# A nanobody against a DUF4440 domain-containing protein

Target, a DUF4440 domain-containing protein from Actinomycetes: MTDGDEGSVSDRPEIDTEVEAVVDRFFTAFTDGAEHTEAILTEVLLPEAVIVSAAGGLTVYDVRAFTEPRVALLRSGTLAGFREWRTEGRTGLFGDVAQHWRSYAKAWTQDGVERHGAGTKSLQLVRTSAGWRISAVLWDDERA

Starting nanobody, numbered sequentially rather than by an antibody scheme: EVQLVESGGGLVQAGGSLRLSCVASGIPLSLLKIAWYRQPPGNERDWVATIGPNSANYADSVKGRFTVSRDNAKNTLYLQMNSLEPEDTATYYCWDSFLGIWGQGTLVTVSS

The predicted pose of the binder on its target:
Amino acid sequence: MTDGDEGSVSDRPEIDTEVEAVVDRFFTAFTDGAEHTEAILTEVLLPEAVIVSAAGGLTVYDVRAFTEPRVALLRSGTLAGFREWRTEGRTGLFGDVAQHWRSYAKAWTQDGVERHGAGTKSLQLVRTSAGWRISAVLWDDERA
Amino acid sequence: EVQLVESGGGLVQAGGSLRLSCVASGIPLSLLKIAWYRQPPGNERDWVATIGPNSANYADSVKGRFTVSRDNAKNTLYLQMNSLEPEDTATYYCWDSFLGIWGQGTLVTVSS
């Protein structure tokens, strides 16, 4: 009698941890203040990463076009009440590529009223000599 | 405080044209991703058009008839609507997907 499964669960824990750590840094890039955001995003994103928002119509960014406005908004204090956190997610791995599907929730204040939203991000990752890097991020928000 | 204020709606005959404005205040427009949405009477809000850093995108139903543009010096987003049809009747909103802010809307009525 064979004693175990194919070992599929034990074969993935280290790689799953590395990929999920990169994703975690991406999601937390906006929580530690503006001075850290650019450095974190530069570390976790490939320089050639493609970033696509379907929320509010299709918009395609390169890394700089994605990063600069968000850093500016953090410095202005406009995002002080904005929070975003992960809910459900899963990672798929094959060789040197990975995908991450991640639900999120968010909260902000408008006109003295707290508001809530949610959405899903799809991330694609590749393994490089310097570690795992995000090659694409796509997302949409739940419709109200 | 960041606000979006739409204007330029009104009554227009089918085949006519109208230009809507969305003025952002409290933050420079260049920091915002802003889209046009519309809500036909008794229906959900539908996406119409978005201007991004390098291009504009349109819903299939308005492509070729509507043009979105931006004037950062006036902190204003525009929607030029040509060849209007009765199905274009709606309250038109601008929306900032980054901050989650909606304007109050401006009503467009297209008569047959």

All structures and effects described here came from computational prediction, not measurement, and real binding may differ.

## The target's S53–Y61 stretch and neighboring helix

Step 1 combined K33→D in CDR1 with I101→N in CDR3. K33 had hydrogen-bonded to the target's S53 and T59 and to the backbone of S53, A55 and G57, while I101 had rested against target Q110. Predicted binding was weaker, and the variant could not be placed reliably. A short, acidic aspartate probably could not replace lysine as a hydrogen-bond donor, though I101→N may also have contributed.

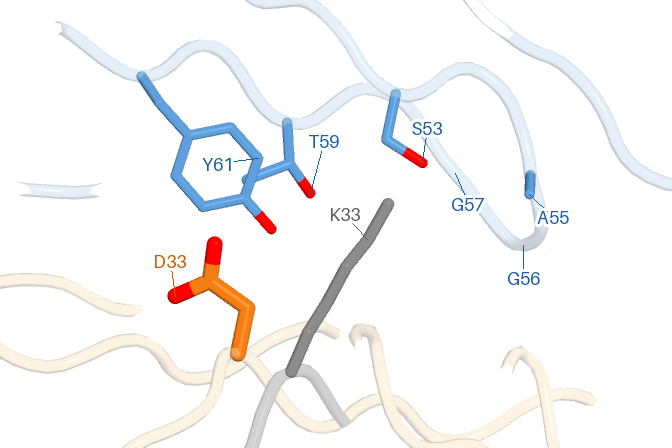
K33→D near target S53, A55, G57 and T59, with the old side chain gray, the new one orange and target residues blue. These views use one predicted model apiece and draw its polar contacts as dashes; some don't hold up in repeat predictions, and the text doesn't count them.

Step 2 made P53→L in CDR2, where the proline had lain against target Y61. This was predicted to impair binding, and the binding mode became uncertain. Proline's compact ring may have both fitted the site and stiffened the loop.

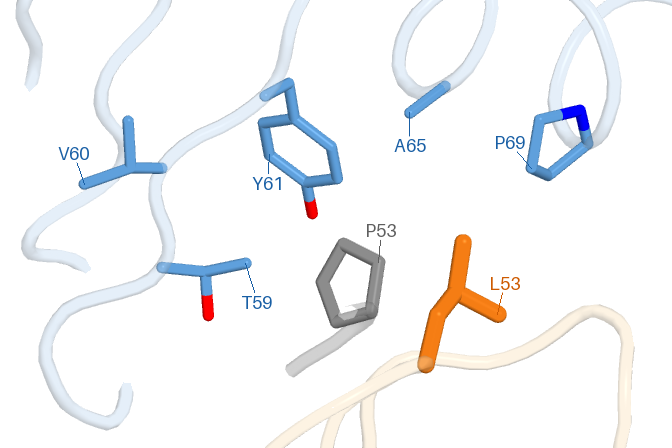
P53→L beside target Y61 and A65.

Step 3 paired L31→F with F98→G. Both residues had touched the target's helix, L31 at A72 and L73, and F98 at R70 and L73, as well as L79 beyond it. Predicted affinity decreased sharply, with no dependable model of the complex. Crowding at binder position 31, a gap at 98, or both could have been responsible.

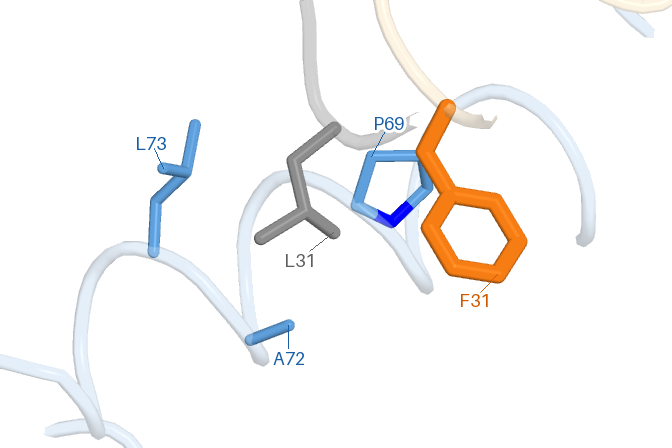
L31→F overlaid on the baseline pose, with target P69, A72 and L73.

In step 4, L31→I accompanied N57→V. L31 had contacted target A72 and L73, and N57 had hydrogen-bonded to the backbone of target L58. The variant was a poorer predicted binder. I31 met target P69 instead, and V57 only grazed L58, although the binder's W47 and W102 gained contacts with G56 and A144. Valine's side chain cannot hydrogen-bond, which suggested one cost, and isoleucine's different branching suggested another.

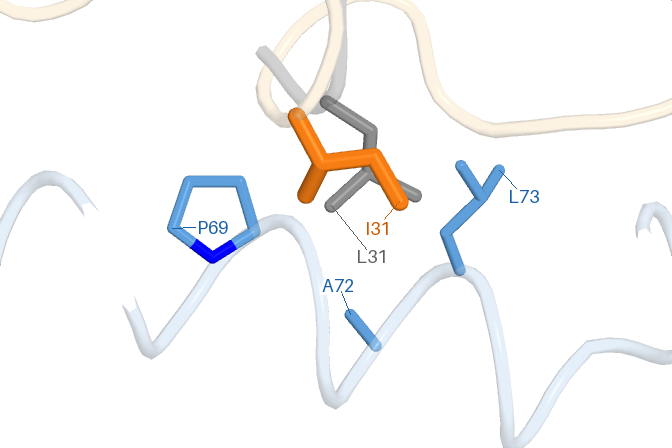
L31→I beside target P69, A72 and L73.

Step 5 introduced L31→D and K33→R, replacing the leucine against target A72 and L73 and the lysine bonded to the S53–T59 stretch. Predicted binding was much weaker, and no arrangement could be trusted. A carboxylate on a nonpolar patch was a plausible cause, but the bulkier arginine may also have fitted badly.

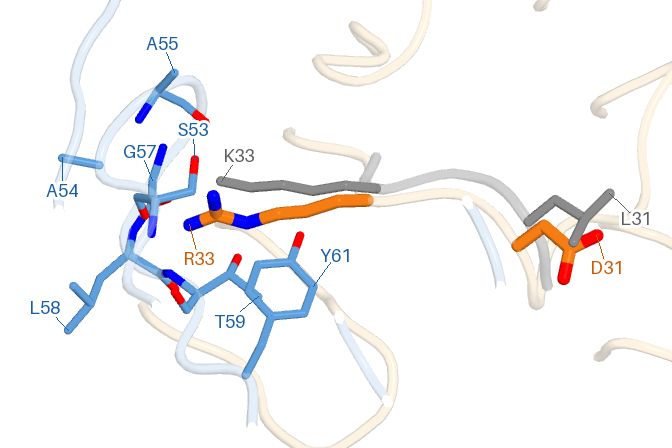
K33→R with L31→D, overlaid on the baseline pose near target S53, A55, G57 and T59.

Step 6 tested K33→T alone, again changing the residue bonded to target S53, A55, G57 and T59. It was predicted to be harmless, but no improvement, so the baseline kept K33. Threonine stayed against T59 and hydrogen-bonded to target Y61. The binder's N-terminus gained contacts with target D111, while its I27 lost T78. These new contacts may have offset the losses, and a positive charge at position 33 was apparently dispensable.

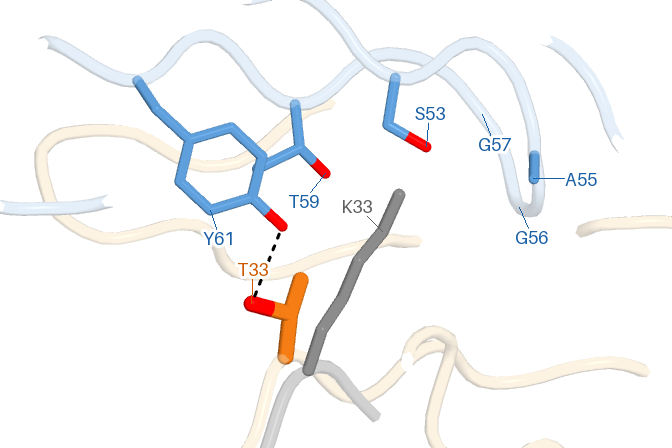
K33→T among target S53, A55, T59 and Y61.

Step 7 joined I27→R and L31→Y in CDR1. I27 had leaned on target L73 and T78, and L31 on A72 and L73. The pair was predicted to be very harmful, and it left the nanobody's placement unresolved. Larger, more polar side chains probably suited this hydrophobic patch poorly, though their separate effects were unknown.

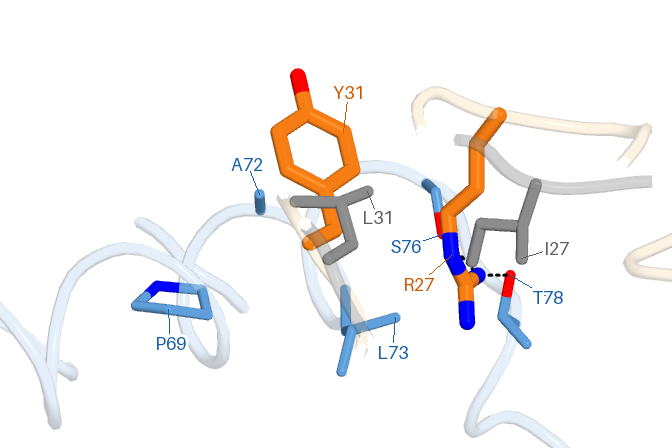
I27→R and L31→Y near target A72, L73 and T78.

Step 8 returned to the proline against target Y61 with P53→T. Predicted affinity decreased, and no convincing complex emerged. Since a small polar residue and a larger nonpolar one had both fared worse, proline's shape or rigidity seemed to matter.

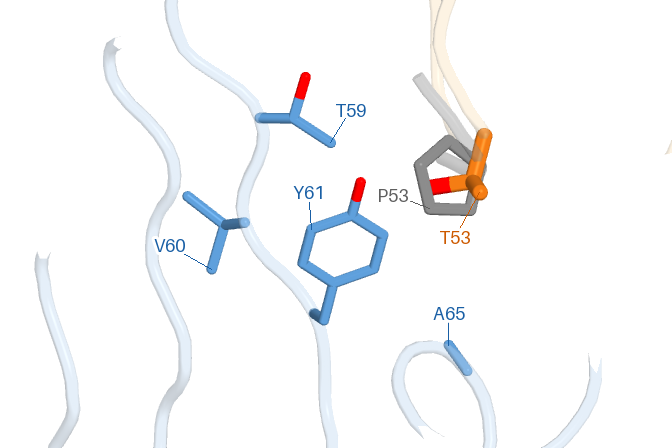
P53→T beside target Y61 and A65.

Step 9 made F98→Y, adding a hydroxyl to the ring that touched target R70, L73 and L79. Predicted binding was essentially unchanged, and F98 stayed. Tyrosine kept R70 and L73 but not L79, and its hydroxyl appeared to find no partner.

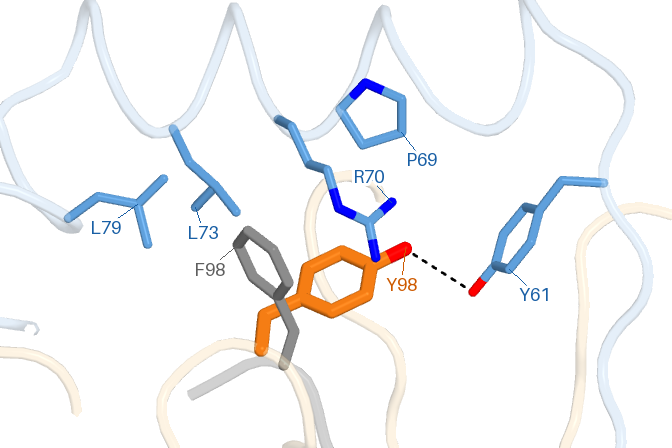
F98→Y near target R70, L73 and L79.

## CDR3 and the strand bearing target W108

Step 10 made G100→L, where glycine had only brushed target W108 and Q110. This was predicted to improve binding, and the variant became the baseline. Leucine settled against W108, probably covering an aromatic surface that glycine had left exposed. Elsewhere, the binder's E1 and V2 engaged target D111 and L99 reached L73, while L31 lost L73, W95 lost A55 and F98 lost L79.

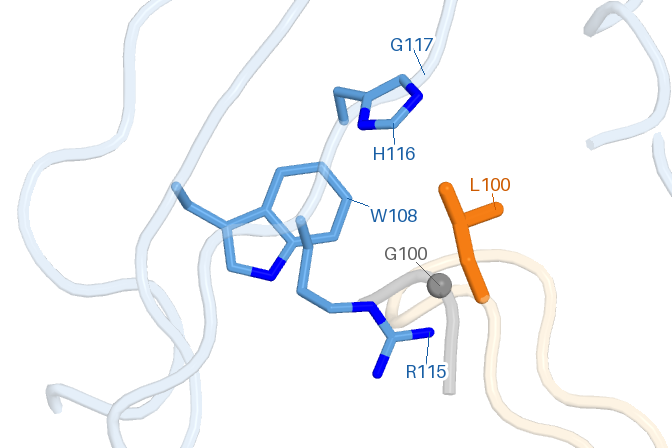
G100→L with target W108, R115, H116 and G117.

Step 11 exchanged that leucine against target W108 for its isomer, L100→I. Predicted affinity held about level, so L100 remained. Isoleucine also lay against W108, suggesting that aliphatic bulk mattered more here than exact branching.

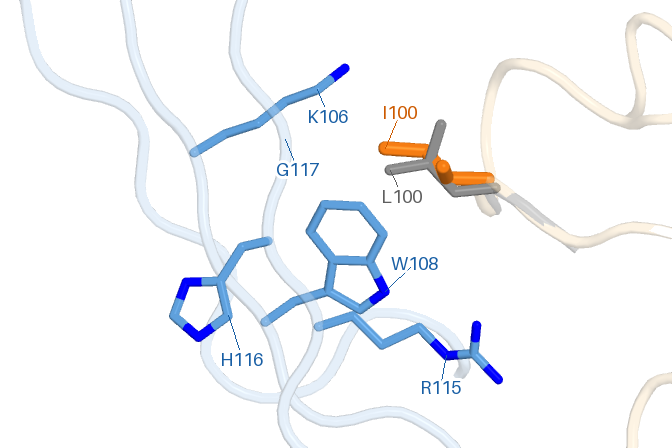
L100→I beside target W108 and R115.

Step 12 combined G52→S and L100→Y. G52 had been in marginal contact with target T59, and L100 had covered W108. Predicted binding was weaker. S52 pressed against T59, while Y100 touched target F82, K106 and W108, hydrogen-bonding to K106 and, through its backbone, to W108. However, the binder's N-terminus lost D111 and its T50 lost a contact with G57. Either larger residue may have shifted the nanobody at a cost greater than the local gain.

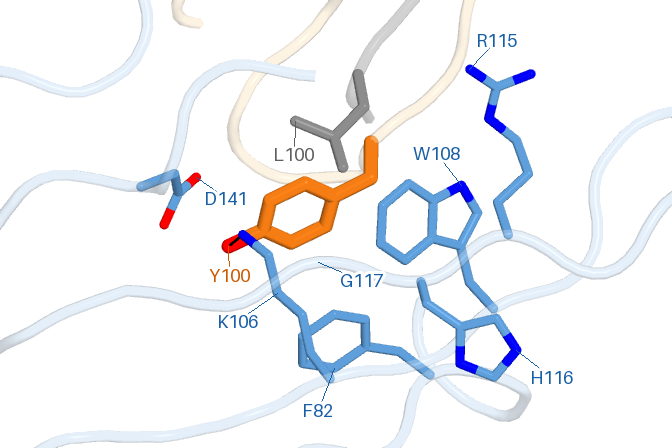
L100→Y among target F82, K106 and W108.

Step 13 made S97→A at a residue that only skimmed target A55 and D141. The substitution was predicted to be neutral and was not kept. Alanine remained at the fringe of those residues and of target K106, while the binder's T50 lost a contact with G57. The serine hydroxyl seemed to contribute little.

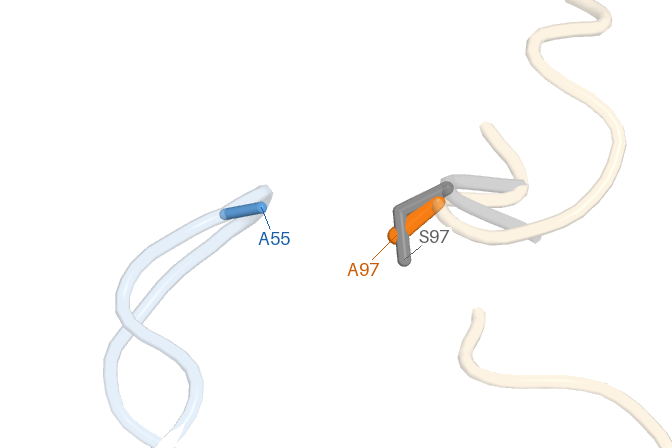
S97→A beside target A55.

## The CDR loops around target Y61, L73 and R115

Step 14 paired N54→F with F98→I. N54 had made no consistent target contact, whereas F98 had rested on target R70 and L73. Predicted affinity increased, and both substitutions entered the baseline. F54 lay against target Y61, D62 and A65, while I98 only lightly met R70, L73 and W108. The binder's L31 regained L73, and K33 lost its hydrogen bond to T59. The new aromatic contact was an attractive explanation, but neither substitution was tested alone.

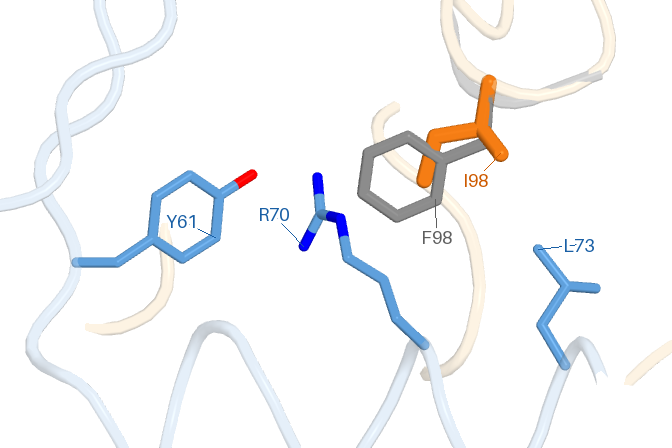
F98→I near target Y61, R70 and L73.

Step 15 made L31→S and L100→N. L31 had spanned target P69, A72 and L73, while L100 had covered W108 and formed a backbone hydrogen bond with target R115. The result was a far poorer predicted binder. S31 retained only L73, and N100 scarcely reached R115. The binder's L99 lost Q110, although F54 gained V60 and I98 moved onto L73. Removing hydrophobic cover from both patches was the likely cost.

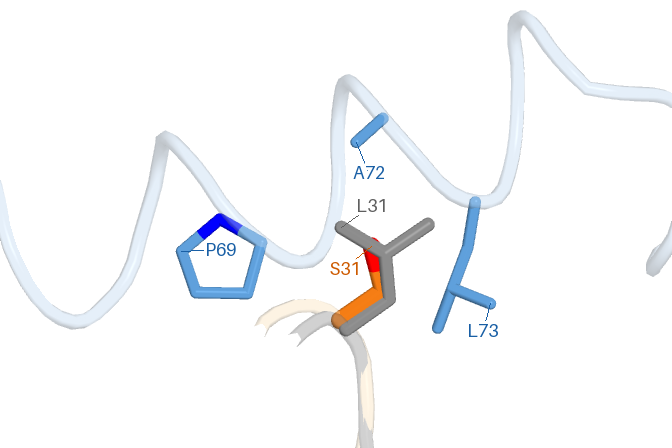
L31→S beside target P69, A72 and L73.

Step 16 made I101→F, at a residue now only loosely touching target Q110 and R115. Predicted binding hardly changed, and the baseline kept I101. Phenylalanine was just as peripheral, so its extra bulk apparently found little to cover, although the binder's K33 recovered its bond to T59.

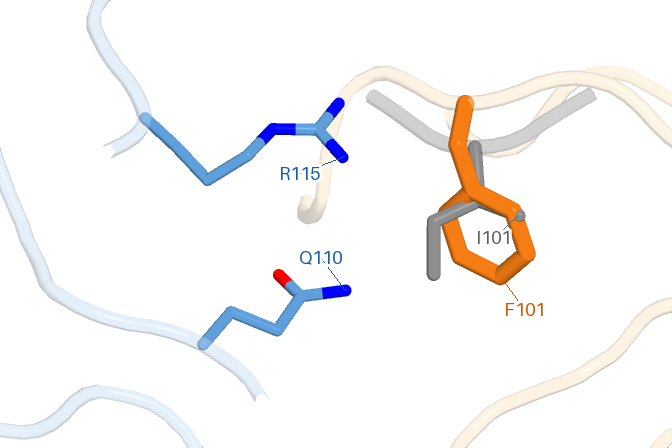
I101→F near target Q110 and R115.

Step 17 combined F54→R and S97→W. F54 had lain against target Y61, D62 and A65, and S97 had grazed A55, G56 and D141. Together they were predicted to impair binding severely. R54 formed a salt bridge with D62, and W97 pressed against A55, G56 and D141. The binder's K33 regained its T59 bond and I98 met L73, but I27 lost T78 and L31 lost L73. An exposed salt bridge may have been a poor trade for the aromatic contact, or tryptophan may have pushed CDR1 away from the helix.

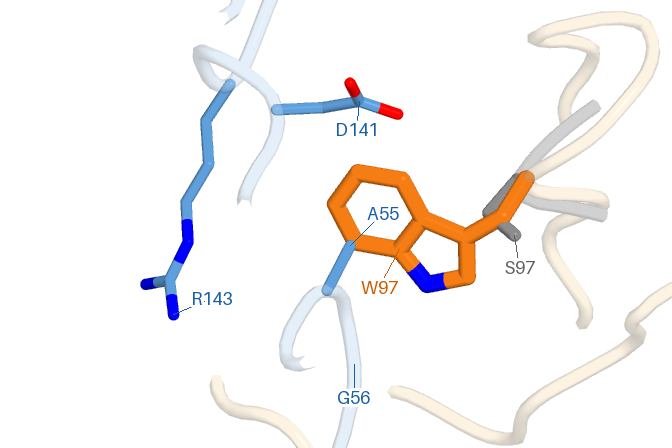
S97→W among target A55, G56, D141 and R143.

## The whole interface

The best design, reached in step 14, carried N54→F, F98→I and G100→L. Its predicted binding was much stronger than that of the starting nanobody, and the interface was modelled with moderate confidence.

Its sequence was: EVQLVESGGGLVQAGGSLRLSCVASGIPLSLLKIAWYRQPPGNERDWVATIGPFSANYADSVKGRFTVSRDNAKNTLYLQMNSLEPEDTATYYCWDSILLIWGQGTLVTVSS

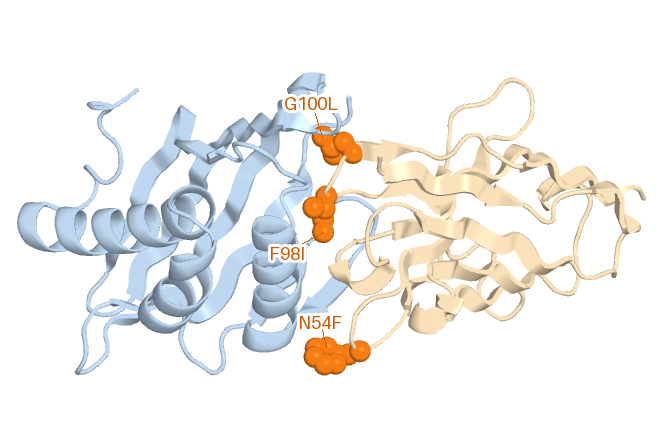
The final complex, with the target pale blue, the binder pale orange and side chains that differ from the start as orange spheres.

The predictions favored hydrophobic cover on the target's nonpolar patches. Leucine or isoleucine at binder position 100 suited target W108, the only gain traced to a single substitution. The binder's I27, L31 and L99 covered the region from P69 to L79, while P53 and F54 covered Y61 and A65. Between these patches, the binder's K33, T50 and N57 hydrogen-bonded to the target's S53–L58 stretch, largely through its backbone. Threonine could stand in at binder position 33, as could alanine at 97, tyrosine at 98 and phenylalanine at 101.

The predictions argued against replacing the binder's P53. Every variant that changed L31 also fared worse, though each carried another substitution. With the same caveat, they disfavored charged residues at binder positions 27 and 54, aspartate or arginine at 33, valine at 57, tryptophan at 97, glycine at 98, and asparagine or tyrosine at 100. Added contacts alone did not ensure stronger predicted binding, and the favored design kept the helix, the Y61 patch and W108 covered together.